Interviewer: Which surface of the target does this nanobody cover?

Designer: Mostly strands and adjoining loops of a LytTR family transcriptional regulator from Absicoccus porci, where aromatic side chains mingle with charged ones. The effects I describe come from structure prediction, and real binding may differ.

Interviewer: The target sequence is MKVVYEQVHEMEEESAYIRAVEKTSTIQSAIDLLKSGDGVIWCRHQNKIIRIPMHQIYYVESVDKHTYVYLMNTWYETKHRLYELENVLDPLFARCSKAMIINLRKVKQVQYEMGGRMRAELFNGEEVIISRSYVKEIKRRLDL

The starting binder, numbered sequentially along its chain, is EVQLVESGGGLVQAGGSLRLSCVASGITFGNFKTAWYRQPPGNERDWVATISFNPQPYADSVKGRFTVSRDNAKNTLYLQMNSLEPEDTATYYCWDNRYEIWGQGTLVTVSS

Backbone model:
Amino acid sequence: MKVVYEQVHEMEEESAYIRAVEKTSTIQSAIDLLKSGDGVIWCRHQNKIIRIPMHQIYYVESVDKHTYVYLMNTWYETKHRLYELENVLDPLFARCSKAMIINLRKVKQVQYEMGGRMRAELFNGEEVIISRSYVKEIKRRLDL
Amino acid sequence: EVQLVESGGGLVQAGGSLRLSCVASGITFGNFKTAWYRQPPGNERDWVATISFNPQPYADSVKGRFTVSRDNAKNTLYLQMNSLEPEDTATYYCWDNRYEIWGQGTLVTVSS
């Protein structure tokens, strides 16, 4: 099987495209390995501790000493502090304010706001603010 | 000019209810995350509840008693406060992250 590697920009969605006569056990194992590369964040839900895949996370927010992990249309609480999550979350997560980390993959569009800030619309319809001091880095990450 | 104006505060007996309003001018609330805070006498400002396009958490002290809602046609946020306790006595503020502005606040006093 011929394999080609191509490096892409950090904001591009990474992908693999496999062409084969049939899906052998070797090919299935390679697919599984490529799909299992996403990390997780442990969160609380009622009386349980649950595993949340990072690719499902839209943003993380610290409010009143609680840290909330937001998915498409729900949230869970984690015991991790925001600064700890900065070390654990993969590189496509970025701090956008003192209290928030966004998943840059989930940003649908951005627009300028007053006071040097930006407004980000996420694919789940939520809108969040990128604070002035974080705008330059977020623009760089989004190649704007 | 961007402004937030809270109203609906007052004196109420323990166990009673109030509904607070926050009217925005110069901006629309839209899909943005906005919040209610409160400042008890002699204390710091505490988060109460958040509203966004999607479900949001409440502060533990108000879960099941307070409900936040929004009427986009009136550009107004509401805080429905039920089963009020004396510990709910505070000045209530709404907060808009986009412009980092507070309203002037509305005082809620809960008597025993």
């Amino acid at each position: 099987m011929k394999v080609v590697y191509e490096q892409v920009h950090e904001m591009e969605e990474e992908s693999a495209y496999i062409r084969a006569v049939e899906k052998t056990s070797t090919i299935q194992s390679a697919i599984d390995l490529l799909k299992s590369g996403d990390g997780v964040i442990w969160c609380r839900h009622q009386n349980k501790i649950i595993r949340i895949p990072m690719h499902q996370i839209y943003y993380v927010e610290s409010v009143d000493k609680h840290t909330y992990v937001y998915l498409m249309n729900t949230w869970y609480e984690t015991k991790h502090r925001l600064y700890e999550l900065e070390n654990v979350l993969d590189p496509l997560f970025a701090r956008c304010s003192k209290a928030m980390i966004i998943n840059l993959r989930k940003v649908k569009q951005v627009q300028y706001e007053m006071g040097g800030r930006m407004r980000a619309e996420l694919f789940n319809g939520e809108e969040v603010i990128i604070s002035r001091s974080y705008v330059k880095e977020i623009k760089r990450r989004l190649d704007l | 000019e961007v402004q937030l104006v809270e109203s609906g505060g007052g004196l109420v007996q323990a166990g009673g209810s109030l509904r607070l309003s926050c009217v925005a001018s110069g901006i629309t609330f839209g899909n943005f995350k906005t919040a209610w805070y409160r400042q008890p006498p002699g204390n710091e400002r505490d988060w109460v509840a958040t509203i966004s396009f999607n479900p949001q958490p409440y502060a533990d002290s108000v879960k099941g008693r307070f409900t936040v809602s929004r009427d986009n046609a009136k550009n107004t946020l509401y805080l429905q406060m039920n089963s009020l306790e004396p510990e709910d006595t505070a000045t209530y503020y709404c907060w808009d992250n986009r412009y980092e502005i507070w309203g002037q606040g509305t005082l809620v006093t809960v008597s025993s």

What happens with P55->G + N97->D?

Designer: Predicted affinity falls sharply, leaving no reliable pose. Binder P55 in CDR2 only grazes target Y70, N73 and W75, and N97 in CDR3 grazes R117 and I129. Such light contacts don't explain the loss.

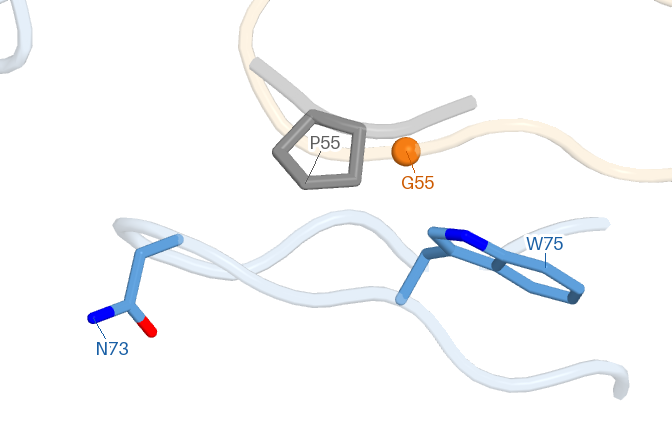
P55->G near target N73 and W75, with the old side chain gray, the new one orange and target residues blue. The close-ups each come from a single predicted structure, whose polar contacts are dashed; some don't hold up in repeat predictions, and the text doesn't count them.

Interviewer: And Y99->R, in CDR3?

Designer: It is predicted to weaken binding greatly. The tyrosine rests against target M114, and with arginine no convincing complex forms. A positive charge may be unwelcome near target R117.

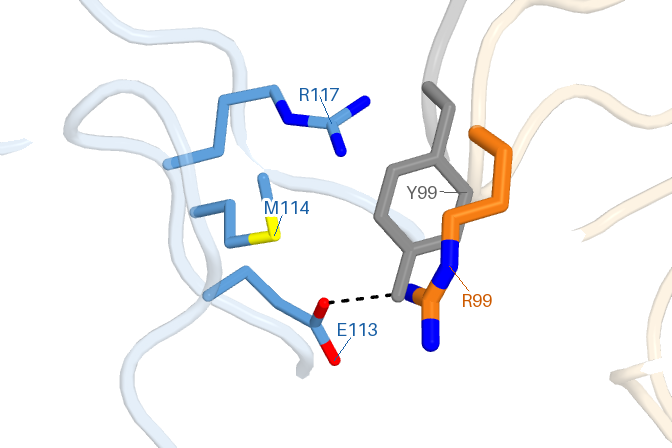
Y99->R near target E113, M114 and R117.

Interviewer: What about N31->S + S52->R?

Designer: The predicted effect is strongly negative. In the parent, the best design so far, N31 in CDR1 hydrogen-bonds to the backbone of target G125, and S52 in CDR2 to target E126. The variant has no dependable pose, and either replacement could be responsible.

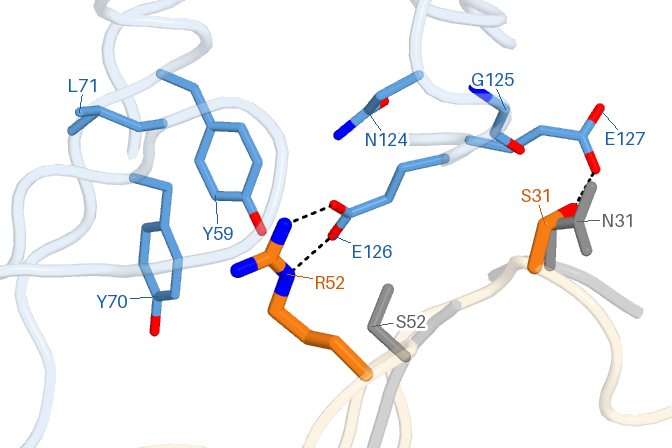
N31->S + S52->R around target Y59, Y70, G125 and E126.

Interviewer: And N31->D + S52->D?

Designer: Predicted affinity drops steeply, with no settled pose. Both hydrogen-bonding side chains become acids close to target E126 and E127, so repulsion is plausible.

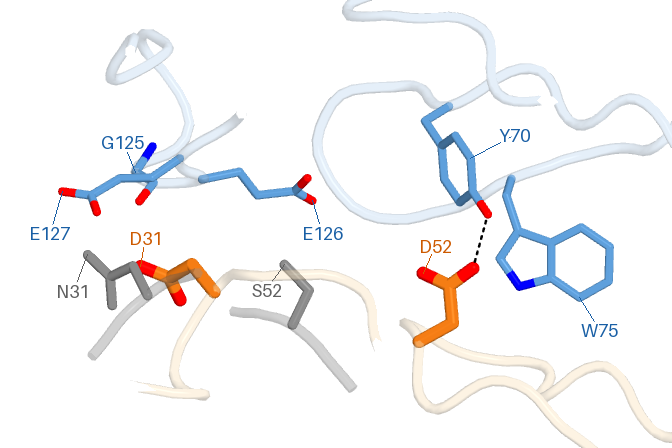
N31->D + S52->D near target G125, E126 and E127.

Interviewer: What does F53->L do in CDR2?

Designer: It is predicted to strengthen binding, so this variant becomes the parent. Phenylalanine lies across target N124, G125 and E126, while leucine packs just against G125. The smaller side chain may fit this turn more comfortably, though the contacts alone don't explain the gain.

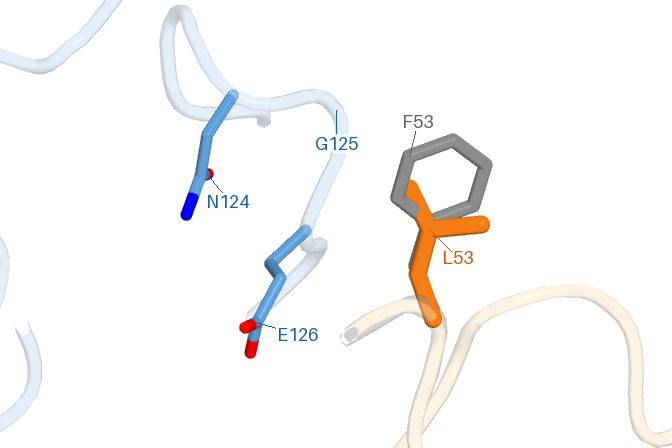
F53->L beside target N124, G125 and E126.

Interviewer: How does S52->T fare?

Designer: It is predicted to bind far more weakly, without a trustworthy pose. Threonine keeps a hydroxyl, but its branching methyl may disturb the geometry that lets serine bond to target E126.

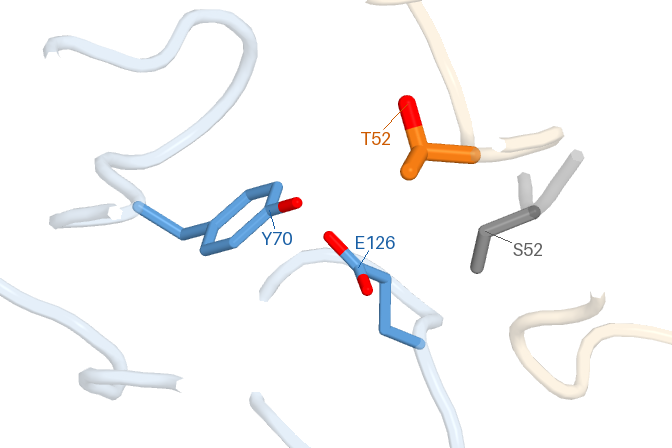
S52->T near target Y70 and E126.

Interviewer: And L53->F + Y99->F?

Designer: Predicted affinity falls. The restored phenylalanine covers target N124 and G125, and binder N54 gains a bond to the N124 backbone. Y99, now only skimming target E113, M114 and R117, gives way to a ring that brushes R117 alone. Undoing the leucine could account for the decline by itself.

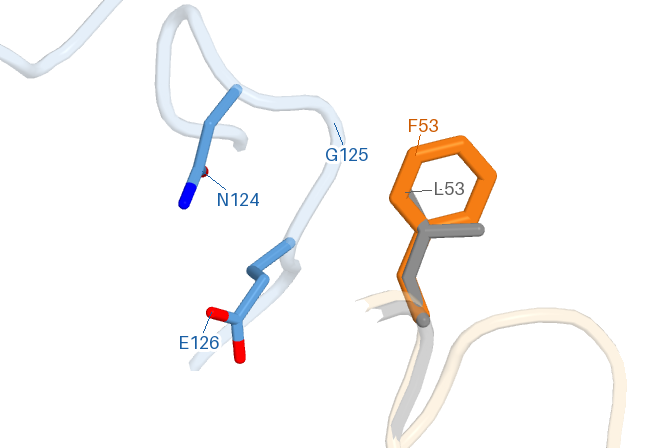
L53->F beside target N124, G125 and E126.

Interviewer: What about F32->W, in CDR1?

Designer: Predicted affinity is essentially unchanged, so the parent stays. Either ring packs against target R119 and E127, and binder N54 adds a backbone bond to E126. The larger ring seems tolerated but finds no new partner.

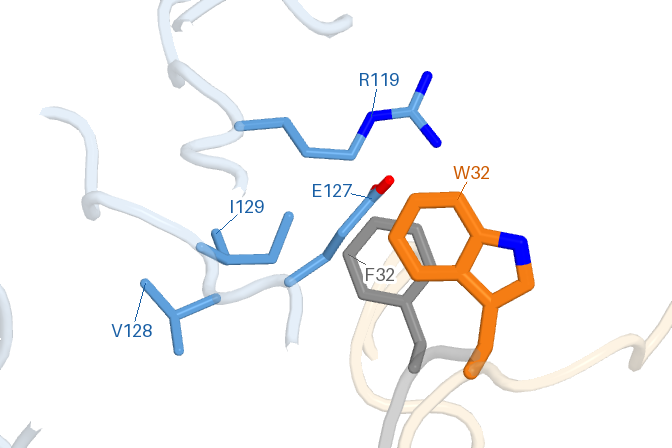
F32->W near target R119, E127, V128 and I129.

Interviewer: And P55->G alone?

Designer: The predicted effect is neutral, and proline stays. Glycine still grazes target Y70 and W75. Binder N31 gains bonds to G125 and E127, while S52 loses its bond to E126 and Q56 its bond to Y70, perhaps an even trade. This casts suspicion on N97->D in the earlier pair, although the parent differs.

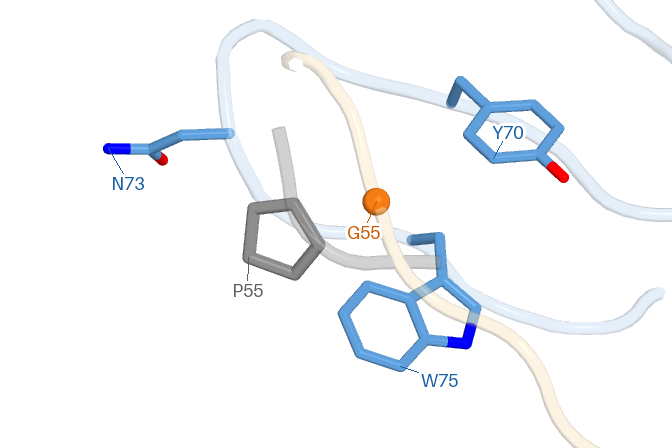
P55->G near target Y70, N73 and W75.

Interviewer: What follows from Y99->D?

Designer: It is predicted to diminish binding. Aspartate only brushes target R117, forms no salt bridge and gives up the ring's light touch on E113 and M114. It may be too short to cover this patch.

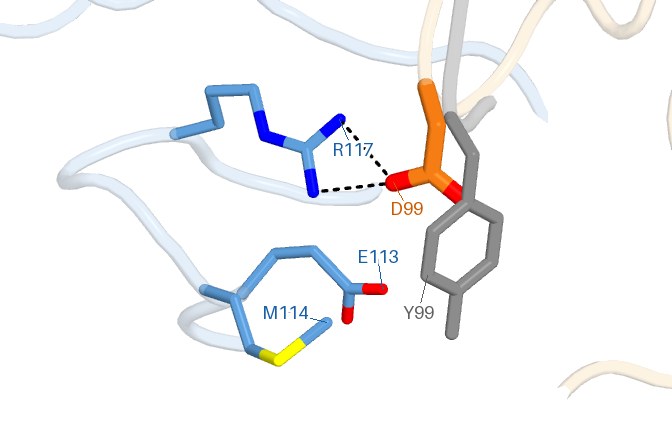
Y99->D near target E113, M114 and R117.

Interviewer: And Y99->R on the current parent?

Designer: Again predicted affinity plunges, and the pose becomes uncertain. With both charges disfavored, the uncharged ring seems more useful than its faint contacts with target E113, M114 and R117 suggest.

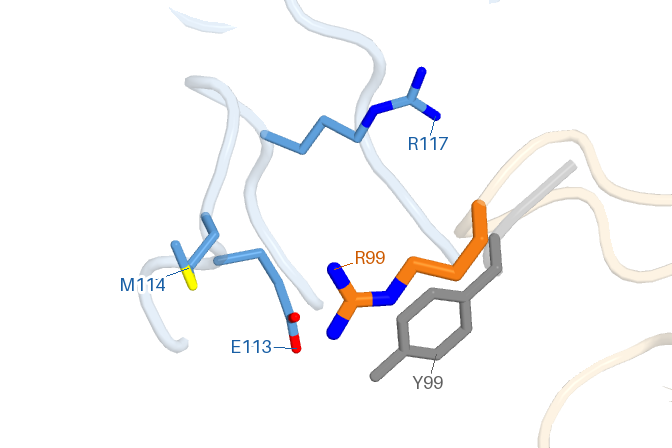
Y99->R beside target E113, M114 and R117.

Interviewer: How about S52->R + R98->W?

Designer: Predicted affinity holds about level, so neither is kept. R52 trades serine's hydrogen bond for packing on target Y59 and E126 and a salt bridge with E61, while binder K33 loses its bond to Y59. In CDR3, W98 retains the backbone bond to target R117, packs on E113, R117 and I129, and removes a positive charge near R119. One replacement may offset the other, but arginine can evidently fit at 52.

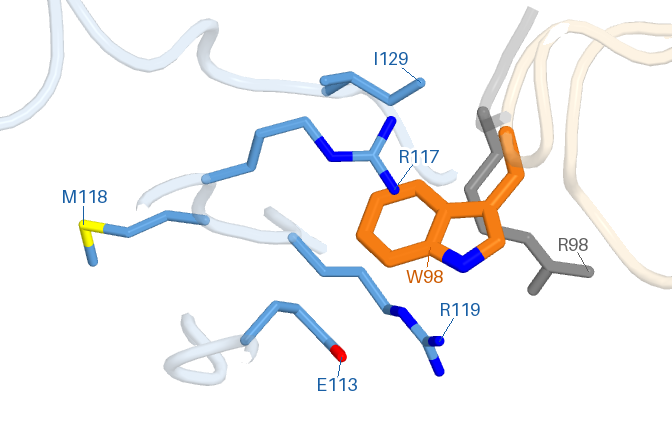
R98->W among target E113, R117, R119 and I129.

Interviewer: And S52->F + Y99->F?

Designer: The pair is predicted to weaken binding severely, with no credible pose. Phenylalanine at 52 cannot hydrogen-bond to target E126. That is the likelier cause, since F99 appeared earlier with the pose intact, but neither is isolated.

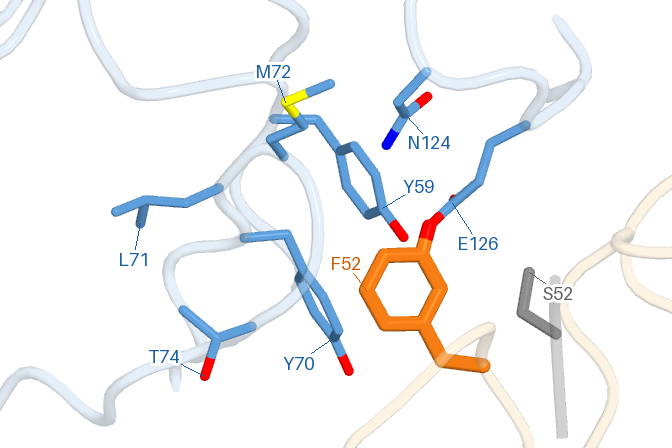
S52->F near target Y59, Y70 and E126.

Interviewer: What does N31->T change?

Designer: Predicted affinity barely moves, and asparagine remains. Neither side chain holds a lasting contact with the target here, so another small, neutral polar residue seems acceptable.

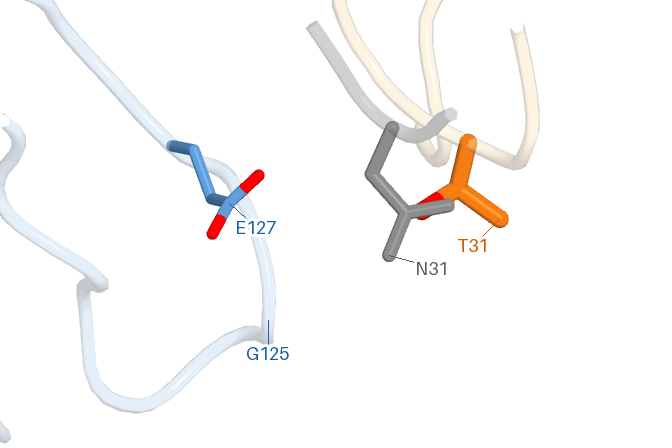
N31->T near target G125 and E127.

Interviewer: And N54->D, in CDR2?

Designer: The predicted effect is heavily negative. Asparagine packs against target N73 and E126 and hydrogen-bonds to E126 and the M72 backbone. Aspartate has nearly the same shape, but lacks the amide donor and probably repels E126. No reliable pose remains.

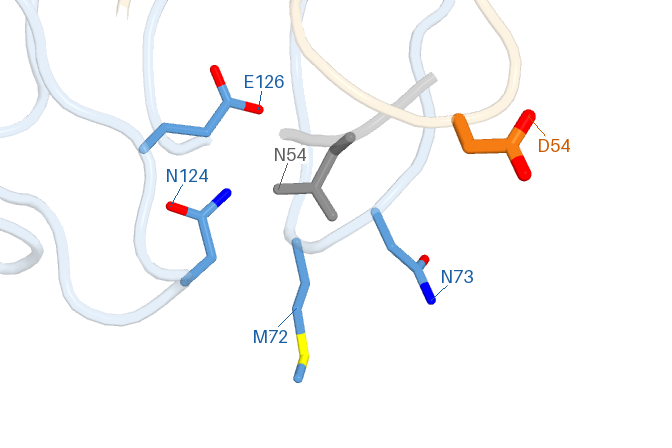
N54->D, laid onto the earlier design's pose, near target M72, N73 and E126.

Interviewer: What about N31->D alone?

Designer: It is predicted to bind much more weakly, and its placement is uncertain. N31 has no steady contact to lose in this parent, and threonine is tolerated, so I suspect the negative charge near target E127.

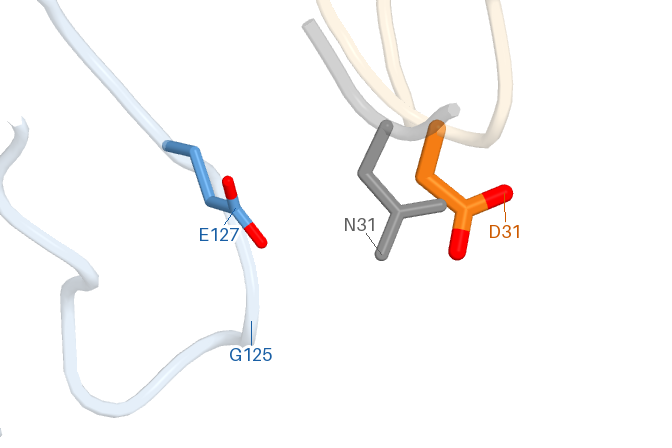
N31->D, laid onto the earlier design's pose, near target G125 and E127.

Interviewer: And L53->S + P55->W?

Designer: Predicted affinity falls a long way, with no clear pose. Serine may forfeit leucine's packing on target G125, or tryptophan may crowd Y70, N73 and W75, which proline only skims.

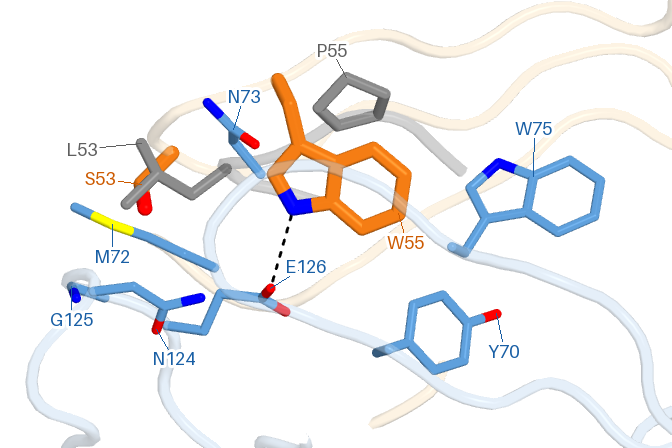
L53->S + P55->W around target Y70, N73, W75 and G125.

Interviewer: What happens with Q56->A + P57->I, in CDR2?

Designer: They are predicted to boost binding, and both are kept. Alanine gives up glutamine's packing and hydrogen bond with target Y70 and just grazes W75. Isoleucine keeps proline's contacts with Y68 and W75 and exchanges Y70 for V63, plausibly suiting this hydrophobic patch. Binder K33 now bonds to Y70, and N31 to the G125 and E127 backbones, while N54 loses its bond to M72. Neither replacement can take sole credit.

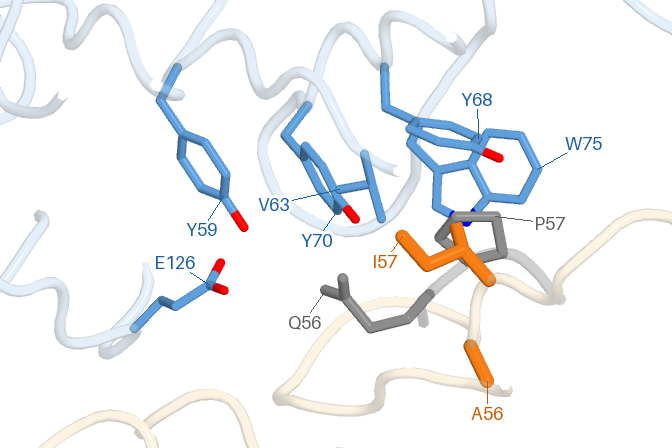
Q56->A + P57->I near target V63, Y68, Y70 and W75.

Interviewer: Which design is best overall?

Designer: The one carrying F53->L + Q56->A + P57->I, which has a confidently modelled interface and is predicted to bind far more tightly than the start.

Its sequence is EVQLVESGGGLVQAGGSLRLSCVASGITFGNFKTAWYRQPPGNERDWVATISLNPAIYADSVKGRFTVSRDNAKNTLYLQMNSLEPEDTATYYCWDNRYEIWGQGTLVTVSS

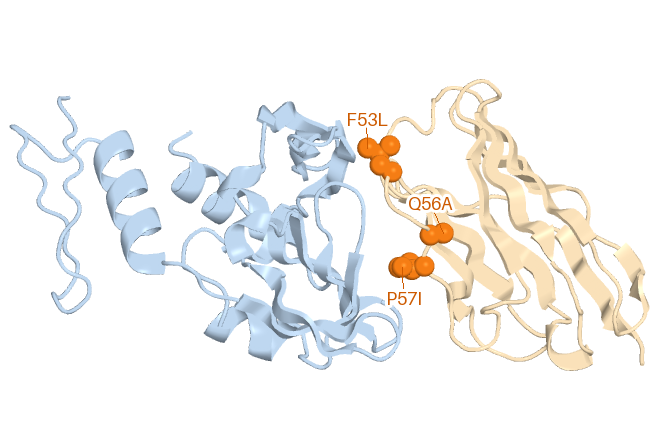
The final complex, with the target pale blue, the binder pale orange and side chains that differ from the start as orange spheres.

Interviewer: So what does this target want from a binder?

Designer: The predictions favor neutral hydrogen-bond donors facing target E126, supplied by binder S52 and N54, with leucine at 53 against G125. They favor alanine at 56 together with isoleucine at 57, which covers target V63, Y68 and W75. An aromatic at 32 suits target R119 and E127, tyrosine at 99 suits M114, and 31 takes a small, neutral polar residue.

The final model also pairs binder K33 with target E61, R98 with E113 and E100 with R117, while framework W47 rests on V63 and D64, though no variant isolates those contributions.

The predictions argue against acids at 31 and 54, either charge at 99, and even the modest step from serine to threonine at 52.